# Nanobody mutations at the helical face of ribosomal protein uL29

The nanobody covers a patch of archaeal large ribosomal subunit protein uL29 formed by two helical stretches and the loop between them. Charged side chains mix with hydrophobic ones here, and the loop offers exposed backbone for hydrogen bonding. All structures and binding effects described are computed rather than measured.

Target sequence: MPILRMSQIREMSREDQERRLEEFRTELSKVKTMIKAGGSIENPGRVKALKKTIARVLTVMREEELAS

Starting nanobody: DVQLVESGGGLVQPGGSLRLSCAASGFTSGIYEWGWFRQAPGKEREFIGAILRISGIGFYAVSVKGRFTISRDNSKNTLYLQMNSLRPEDTAVYYCAADVNMPRDIIDFDYWGQGTLVTVSS

A model of the two together, with the target as the first chain:
Amino acid sequence: MPILRMSQIREMSREDQERRLEEFRTELSKVKTMIKAGGSIENPGRVKALKKTIARVLTVMREEELAS
Amino acid sequence: DVQLVESGGGLVQPGGSLRLSCAASGFTSGIYEWGWFRQAPGKEREFIGAILRISGIGFYAVSVKGRFTISRDNSKNTLYLQMNSLRPEDTAVYYCAADVNMPRDIIDFDYWGQGTLVTVSS
Repeated sequence: MPILRMSQIREMSREDQERRLEEFRTELSKVKTMIKAGGSIENPGRVKALKKTIARVLTVMREEELAS
Repeated sequence: DVQLVESGGGLVQPGGSLRLSCAASGFTSGIYEWGWFRQAPGKEREFIGAILRISGIGFYAVSVKGRFTISRDNSKNTLYLQMNSLRPEDTAVYYCAADVNMPRDIIDFDYWGQGTLVTVSS
């Protein structure tokens, strides 16, 4: 299951989209830091899901900018 | 009042297993990062691992890789640490820790429990 579906992102205000994007980027940064330190991730598929979710948010934000 | 209360510590033989619990209360805005630390006598507090709220990703220090698992039960507001294949060097006071703000640093937690002692000895 994805962290957020495209429909959920489209229902958010731009302010909420920006806040969620920053949250996802911050969490991805923490994960990358732990991997560099030699630590481990229990569910590597969730890292991929997180990256995909960031991409989805950026896509919706771009679409809305072009449509306005 | 914000509170974290650990339980489940005790004496266990090498190779054994133990499950620690951390009950949270008073966290109205939720917990962004929830995790475990430990401190052996005369040593610095060591980060064990944490689970992130937004992504649900759990991450672990190399010292416990493959042996410890962190999980949370949001309906009970409880974090768990399942410890397997325990070794004498795992002997420590285990602390639950939580950060309610956007995470900024792996070791910068706002709230801490009182600790629960785990002794691994034959």

Numbering is sequential along each chain and follows no antibody scheme. In the starting design, the first running best, the binder's CDR2 lies across target Glu27, Val31, Met34, Arg46 and Val47. Its framework meets target Met34, Ser40 and Glu42, while CDR1 and CDR3 reach the helix between Glu22 and Lys30.

## Lysine in place of Glu33

With lysine at this CDR1 position, the mutant ranks lower. Glutamate forms a salt bridge with target Lys30, whereas the mutant cannot be placed reliably. Repulsion between the two lysines is a plausible cause.

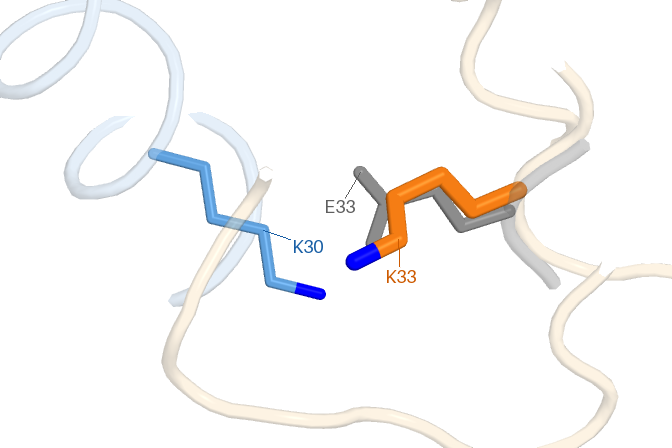
Lysine (new side chain, orange) replaces Glu33 (old side chain, gray) beside Lys30 (target, blue). The close-ups each come from a single predicted structure, whose polar contacts are dashed; a bond that most other predictions lack is treated as absent in the text.

## Tyrosine in place of Leu52

Tyrosine here in CDR2 makes predicted binding weaker. Leucine rests against target Glu27, and an aromatic ring may fit that space poorly, though the mutant's pose is too uncertain to tell.

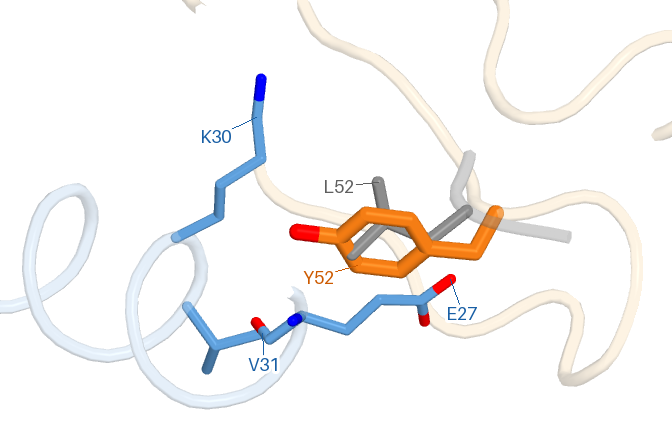
Tyrosine in place of Leu52 is overlaid on the earlier pose, with target Glu27, Lys30 and Val31.

## Serine in place of Phe59

The modelled interface deteriorates with serine at this CDR2 site. Phenylalanine lies against target Met34, offering hydrophobic surface that a small polar residue probably cannot replace. No dependable binding mode emerges for the mutant.

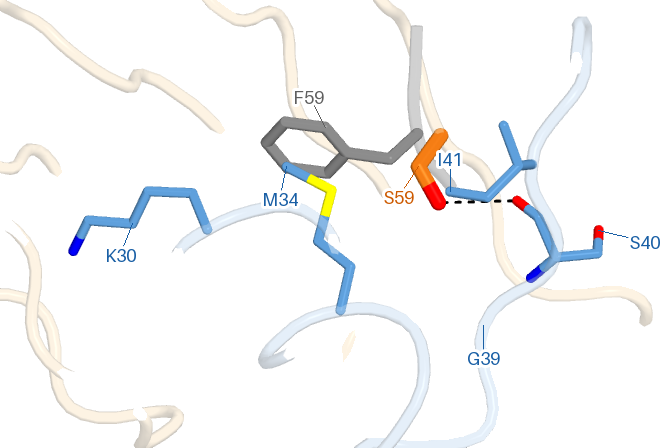
Serine replaces Phe59 near target Lys30, Met34 and Ile41.

## Isoleucine in place of Gly58

The modelled interface improves greatly with isoleucine at this CDR2 site, and the mutant becomes the running best. Isoleucine keeps glycine's backbone pairing with target Glu42 and adds packing against that residue. Its backbone and that of binder Gly56 also gain hydrogen bonds to target Asn43. The β-branched side chain may hold the segment in an extended shape suited to the target loop.

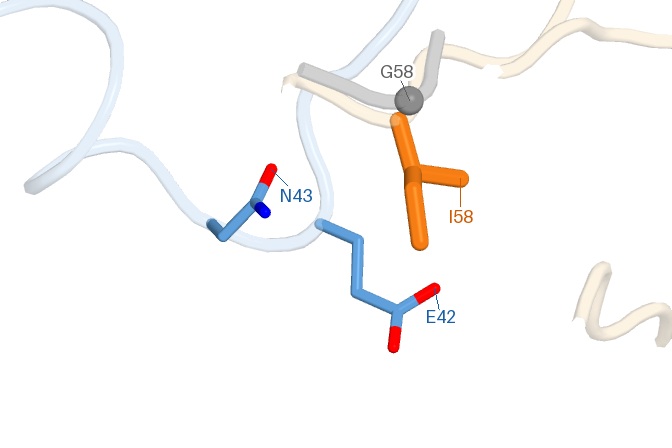
Isoleucine replaces Gly58 beside target Glu42 and Asn43.

## Lysine in place of Phe59

The lysine mutant ranks far lower. Lysine still touches target Met34, reaches Ile41 and hydrogen-bonds to the backbone of Met34 and Gly38. However, binder Glu33, Phe47 and Ser55 lose packing against target Lys30, Met34 and Leu50, respectively. The new polar contacts apparently cannot make up for an aromatic face beside methionine.

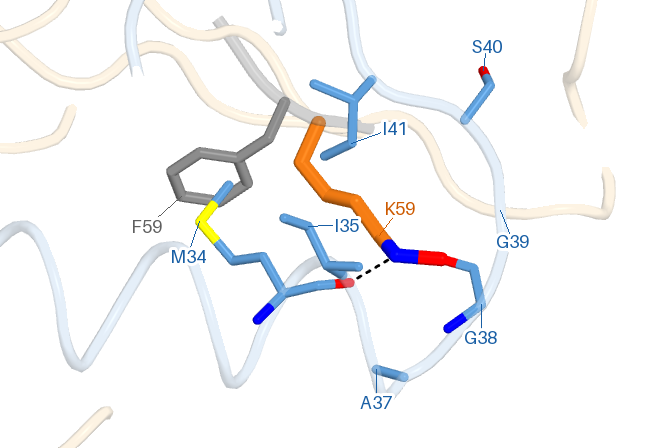
Lysine replaces Phe59 among target Met34, Gly38 and Ile41.

## Serine in place of Ile58

Predicted binding is much weaker with serine here. Backbone pairing with target Glu42 survives, but the packing against it goes, as do the hydrogen bonds to target Asn43. Binder Pro103 also leaves target Thr26. Since serine's contacts resemble glycine's, isoleucine's bulk and shape seem to be what count.

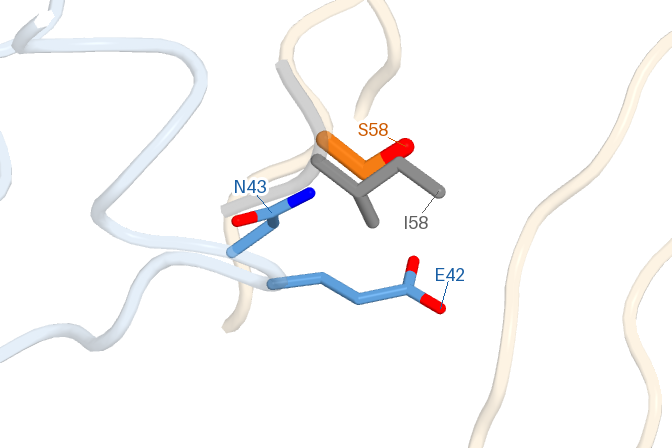
Serine replaces Ile58 next to target Glu42 and Asn43.

## Aspartate in place of Ser55

Aspartate at this CDR2 position ranks far lower. Serine hydrogen-bonds to target Glu27, makes backbone hydrogen bonds to Glu27 and Arg46, and touches Leu50. The mutant has no trustworthy pose, but a carboxylate would probably repel Glu27 where the hydroxyl can donate a bond.

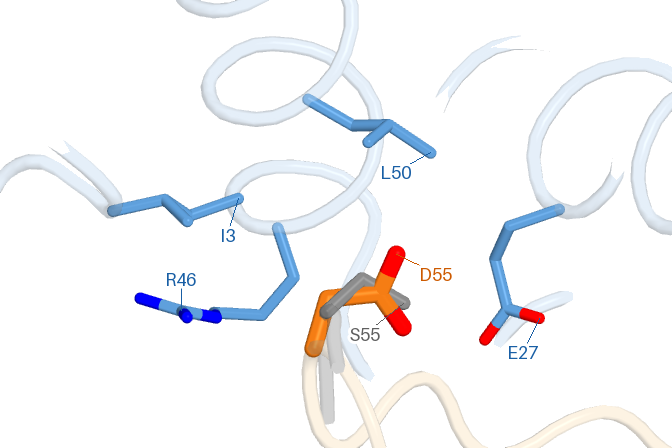
Aspartate replaces Ser55 near target Glu27, Arg46 and Leu50.

## Alanine in place of Gly56

Alanine here in CDR2 leaves the ranking about the same. The backbone hydrogen bond to target Asn43 persists and the methyl group adds no contact, so the running best keeps glycine.

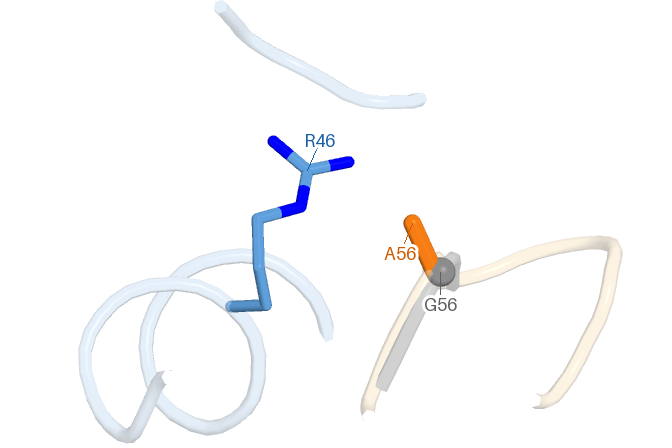
Alanine replaces Gly56 beside target Arg46.

## Isoleucine in place of Leu52

With isoleucine, the modelled interface deteriorates sharply. Both isomers contact target Glu27, but nearby binder Ile54 loses its packing against target Glu23 and Phe24 and its backbone hydrogen bond to Glu27. Branching closer to the backbone may nudge CDR2 out of position.

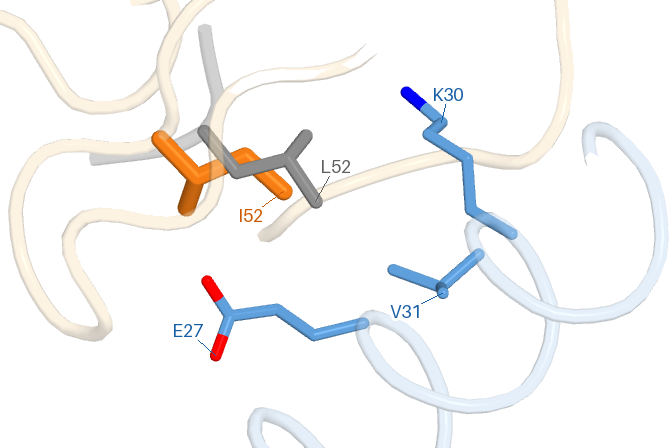
Isoleucine replaces Leu52 near target Glu27, Lys30 and Val31.

## Tyrosine in place of Phe59

Predicted binding is essentially unchanged with tyrosine, and phenylalanine stays. Either ring covers target Met34, which suggests that the aromatic face is what matters. Binder Asp105 gains contact with target Ser29, and binder Ile106 a backbone hydrogen bond to target Lys30, without evident benefit.

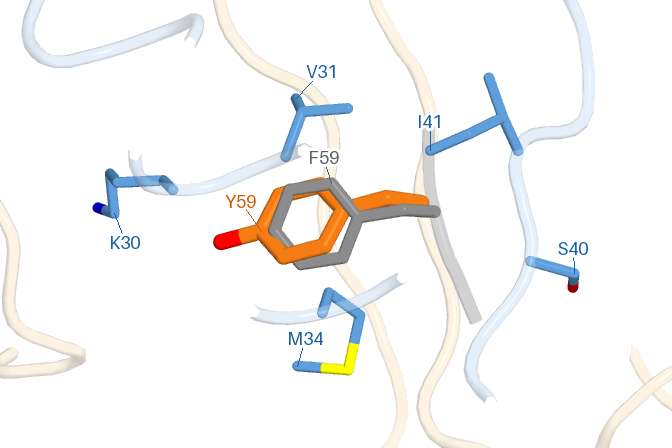
Tyrosine replaces Phe59 alongside target Lys30, Met34 and Ile41.

## Tyrosine in place of Ser55

This tyrosine mutant ranks lower. The ring reaches target Met1, Pro2, Phe24 and Ala49, with hydrogen bonds to Thr53 and the Pro2 backbone. Yet target Glu27 loses its bonds to the serine hydroxyl and the binder's Ile54 backbone, and binder Glu33 loses packing against target Lys30. The bonds around Glu27 seem worth more than the wider coverage.

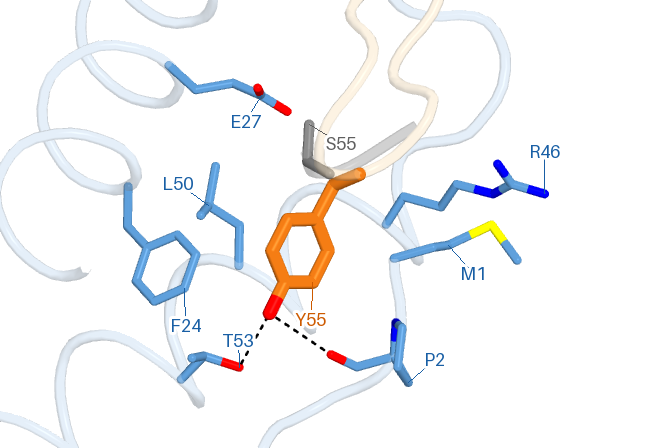
Tyrosine replaces Ser55 among target Met1, Pro2, Phe24, Glu27 and Thr53.

## Glycine in place of Pro103

Glycine here in CDR3 makes predicted binding stronger and is carried forward. Proline leans on target Thr26, whereas glycine makes a backbone hydrogen bond to target Lys30, and binder Met102 takes over the Thr26 contact. Removing the proline ring probably frees the loop to adopt this arrangement.

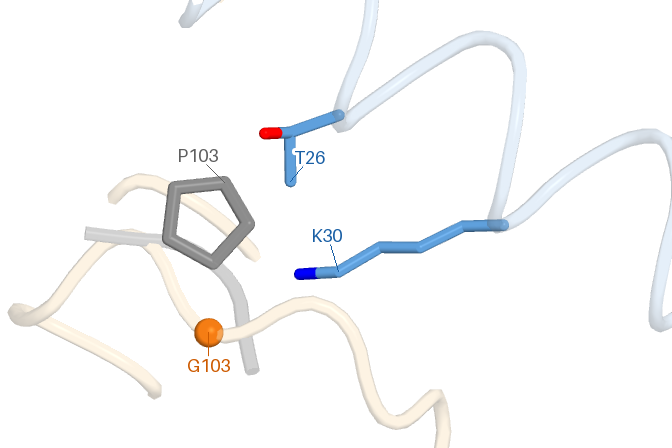
Glycine replaces Pro103 near target Thr26 and Lys30.

## Methionine in place of Arg53

With methionine at this CDR2 position, the mutant ranks higher and becomes the running best. Both residues merely graze target Glu27, so direct contacts do not explain the gain. Binder Tyr32 and Leu52 gain packing against target Glu23 and Lys30, respectively, while binder Ile57 leaves target Ile41. The effect may come from the loops resettling.

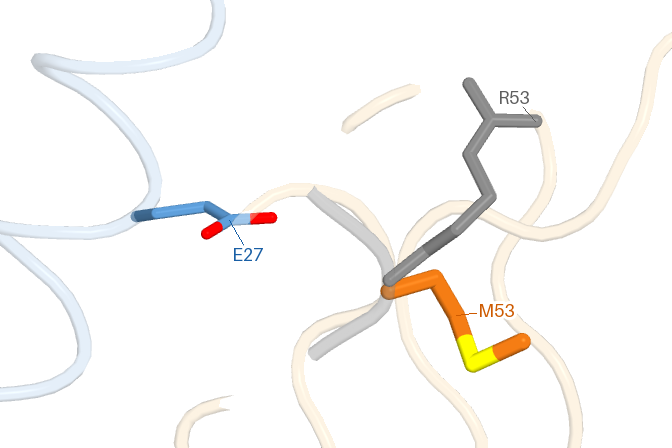
Methionine replaces Arg53 beside target Glu27.

## Tryptophan in place of Leu52

Predicted binding becomes far weaker with tryptophan. It keeps leucine's contacts with target Glu27 and Lys30 and adds Val31, while binder Ile57 and Ile106 reach target Ile41 and Met34, respectively. But target Glu23 loses its hydrogen bond to binder Tyr32 and its packing with Tyr32 and Ile54. The large ring may lever that edge of the binder away.

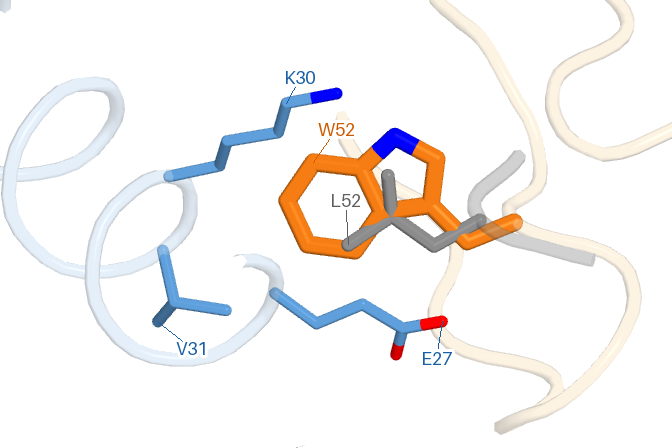
Tryptophan replaces Leu52 next to target Glu27, Lys30 and Val31.

## Phenylalanine in place of Asp105

Phenylalanine at this CDR3 site ranks about level and is not kept. Like aspartate, it only brushes target Lys30. A new contact between binder Ile106 and target Met34 brings no clear advantage.

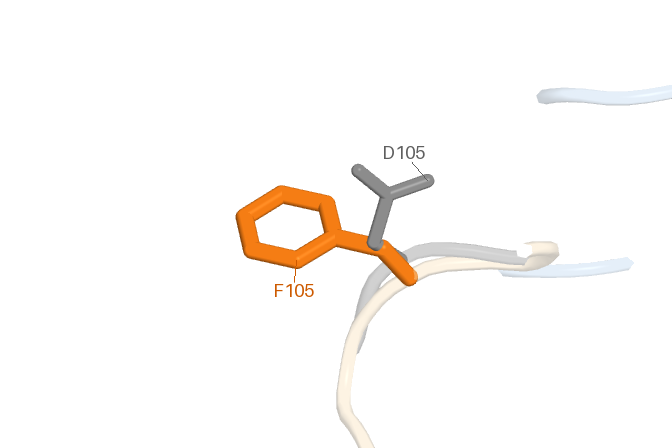
Phenylalanine replaces Asp105, with no target residue close enough to draw.

## Histidine in place of Leu52

The modelled interface deteriorates greatly with histidine. Contacts with target Glu27 and Lys30 remain, and binder Phe59 gains one with target Ile41. However, binder Ile54 loses its packing and backbone bond to Glu27, and binder Ser55 leaves target Leu50. Again, a different shape at position 52 appears to unsettle its neighbours.

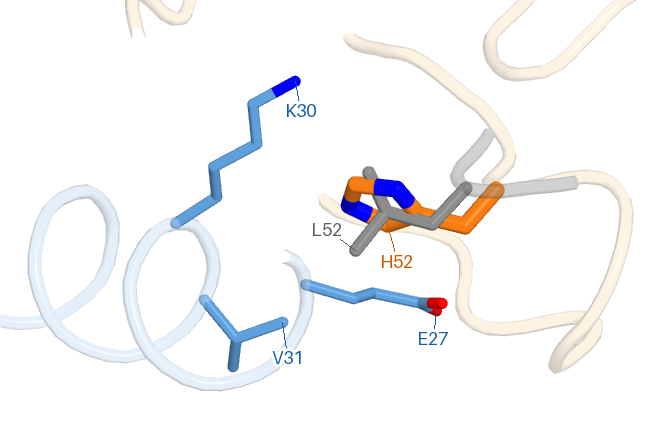
Histidine replaces Leu52 near target Glu27, Lys30 and Val31.

## Alanine in place of Glu33

Predicted binding holds about steady with alanine, and glutamate stays. The salt bridge to target Lys30 disappears, and alanine makes no lasting contact. The bridge thus seems dispensable, so lysine's earlier penalty more likely reflects its added positive charge.

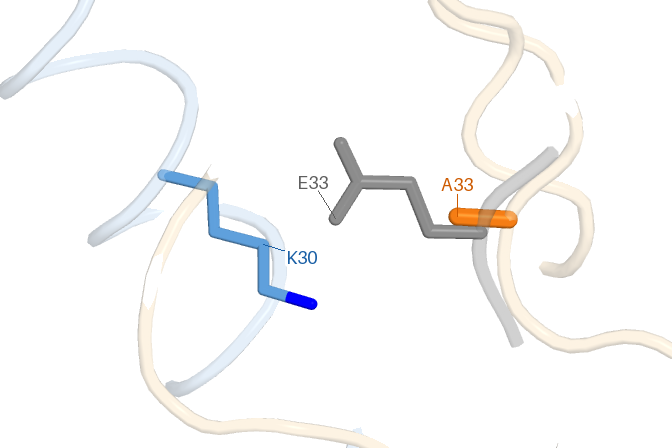
Alanine replaces Glu33 beside target Lys30.

## Serine in place of Ile57

Serine at this CDR2 position ranks far lower. Isoleucine nestles among target Val31, Arg46, Val47 and Leu50, whereas serine scarcely reaches Arg46 and Val47. Binder Gly56 and Ile58 also lose their hydrogen bonds to target Asn43, and binder Tyr60 its packing against target Glu42. Isoleucine probably acts as a hydrophobic anchor for the whole segment.

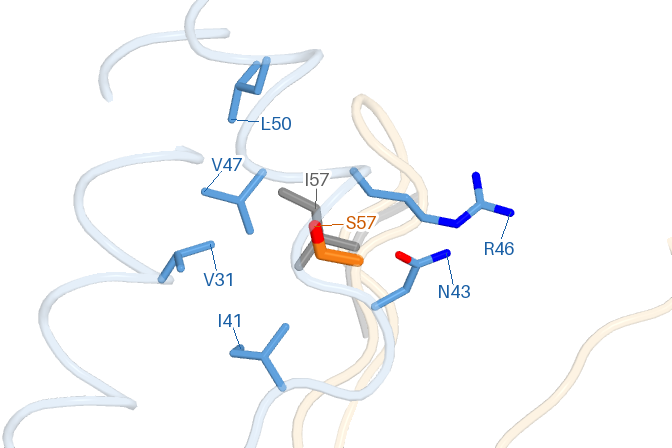
Serine replaces Ile57 among target Val31, Arg46, Val47 and Leu50.

## The design with Met53, Ile58 and Gly103

The overall best carries isoleucine in place of Gly58, glycine in place of Pro103 and methionine in place of Arg53. It ranks far higher than the start, and its interface is predicted with confidence.

Final nanobody: DVQLVESGGGLVQPGGSLRLSCAASGFTSGIYEWGWFRQAPGKEREFIGAILMISGIIFYAVSVKGRFTISRDNSKNTLYLQMNSLRPEDTAVYYCAADVNMGRDIIDFDYWGQGTLVTVSS

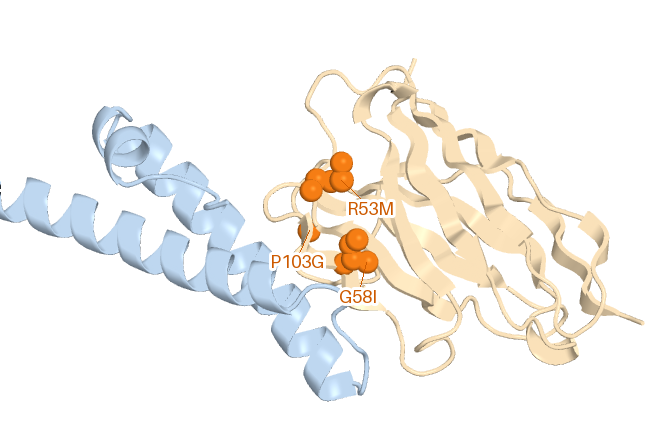
The final complex shows the target in pale blue and the binder in pale orange, with side chains changed from the start as orange spheres.

## What uL29 wants from a binder

The predictions favor an interface carried by CDR2. They prefer isoleucine at binder position 57 against target Val31, Val47 and Leu50, isoleucine at 58 along target Glu42 and Asn43, and phenylalanine or tyrosine at 59 over target Met34. Around target Glu27, fit appears to outweigh added contact: binder Leu52 and the small hydrogen-bond donor Ser55 outrank every replacement tried.

The models also favor methionine over arginine at binder position 53, and a flexible glycine at 103 whose backbone can reach target Lys30. Alanine at 33 or 56 and phenylalanine at 105 are each tolerated without gain.

For stronger predicted binding, avoid serine at binder positions 57 to 59, lysine at 33 or 59, an acid or a bulky ring at 55, and rings or β-branching at 52.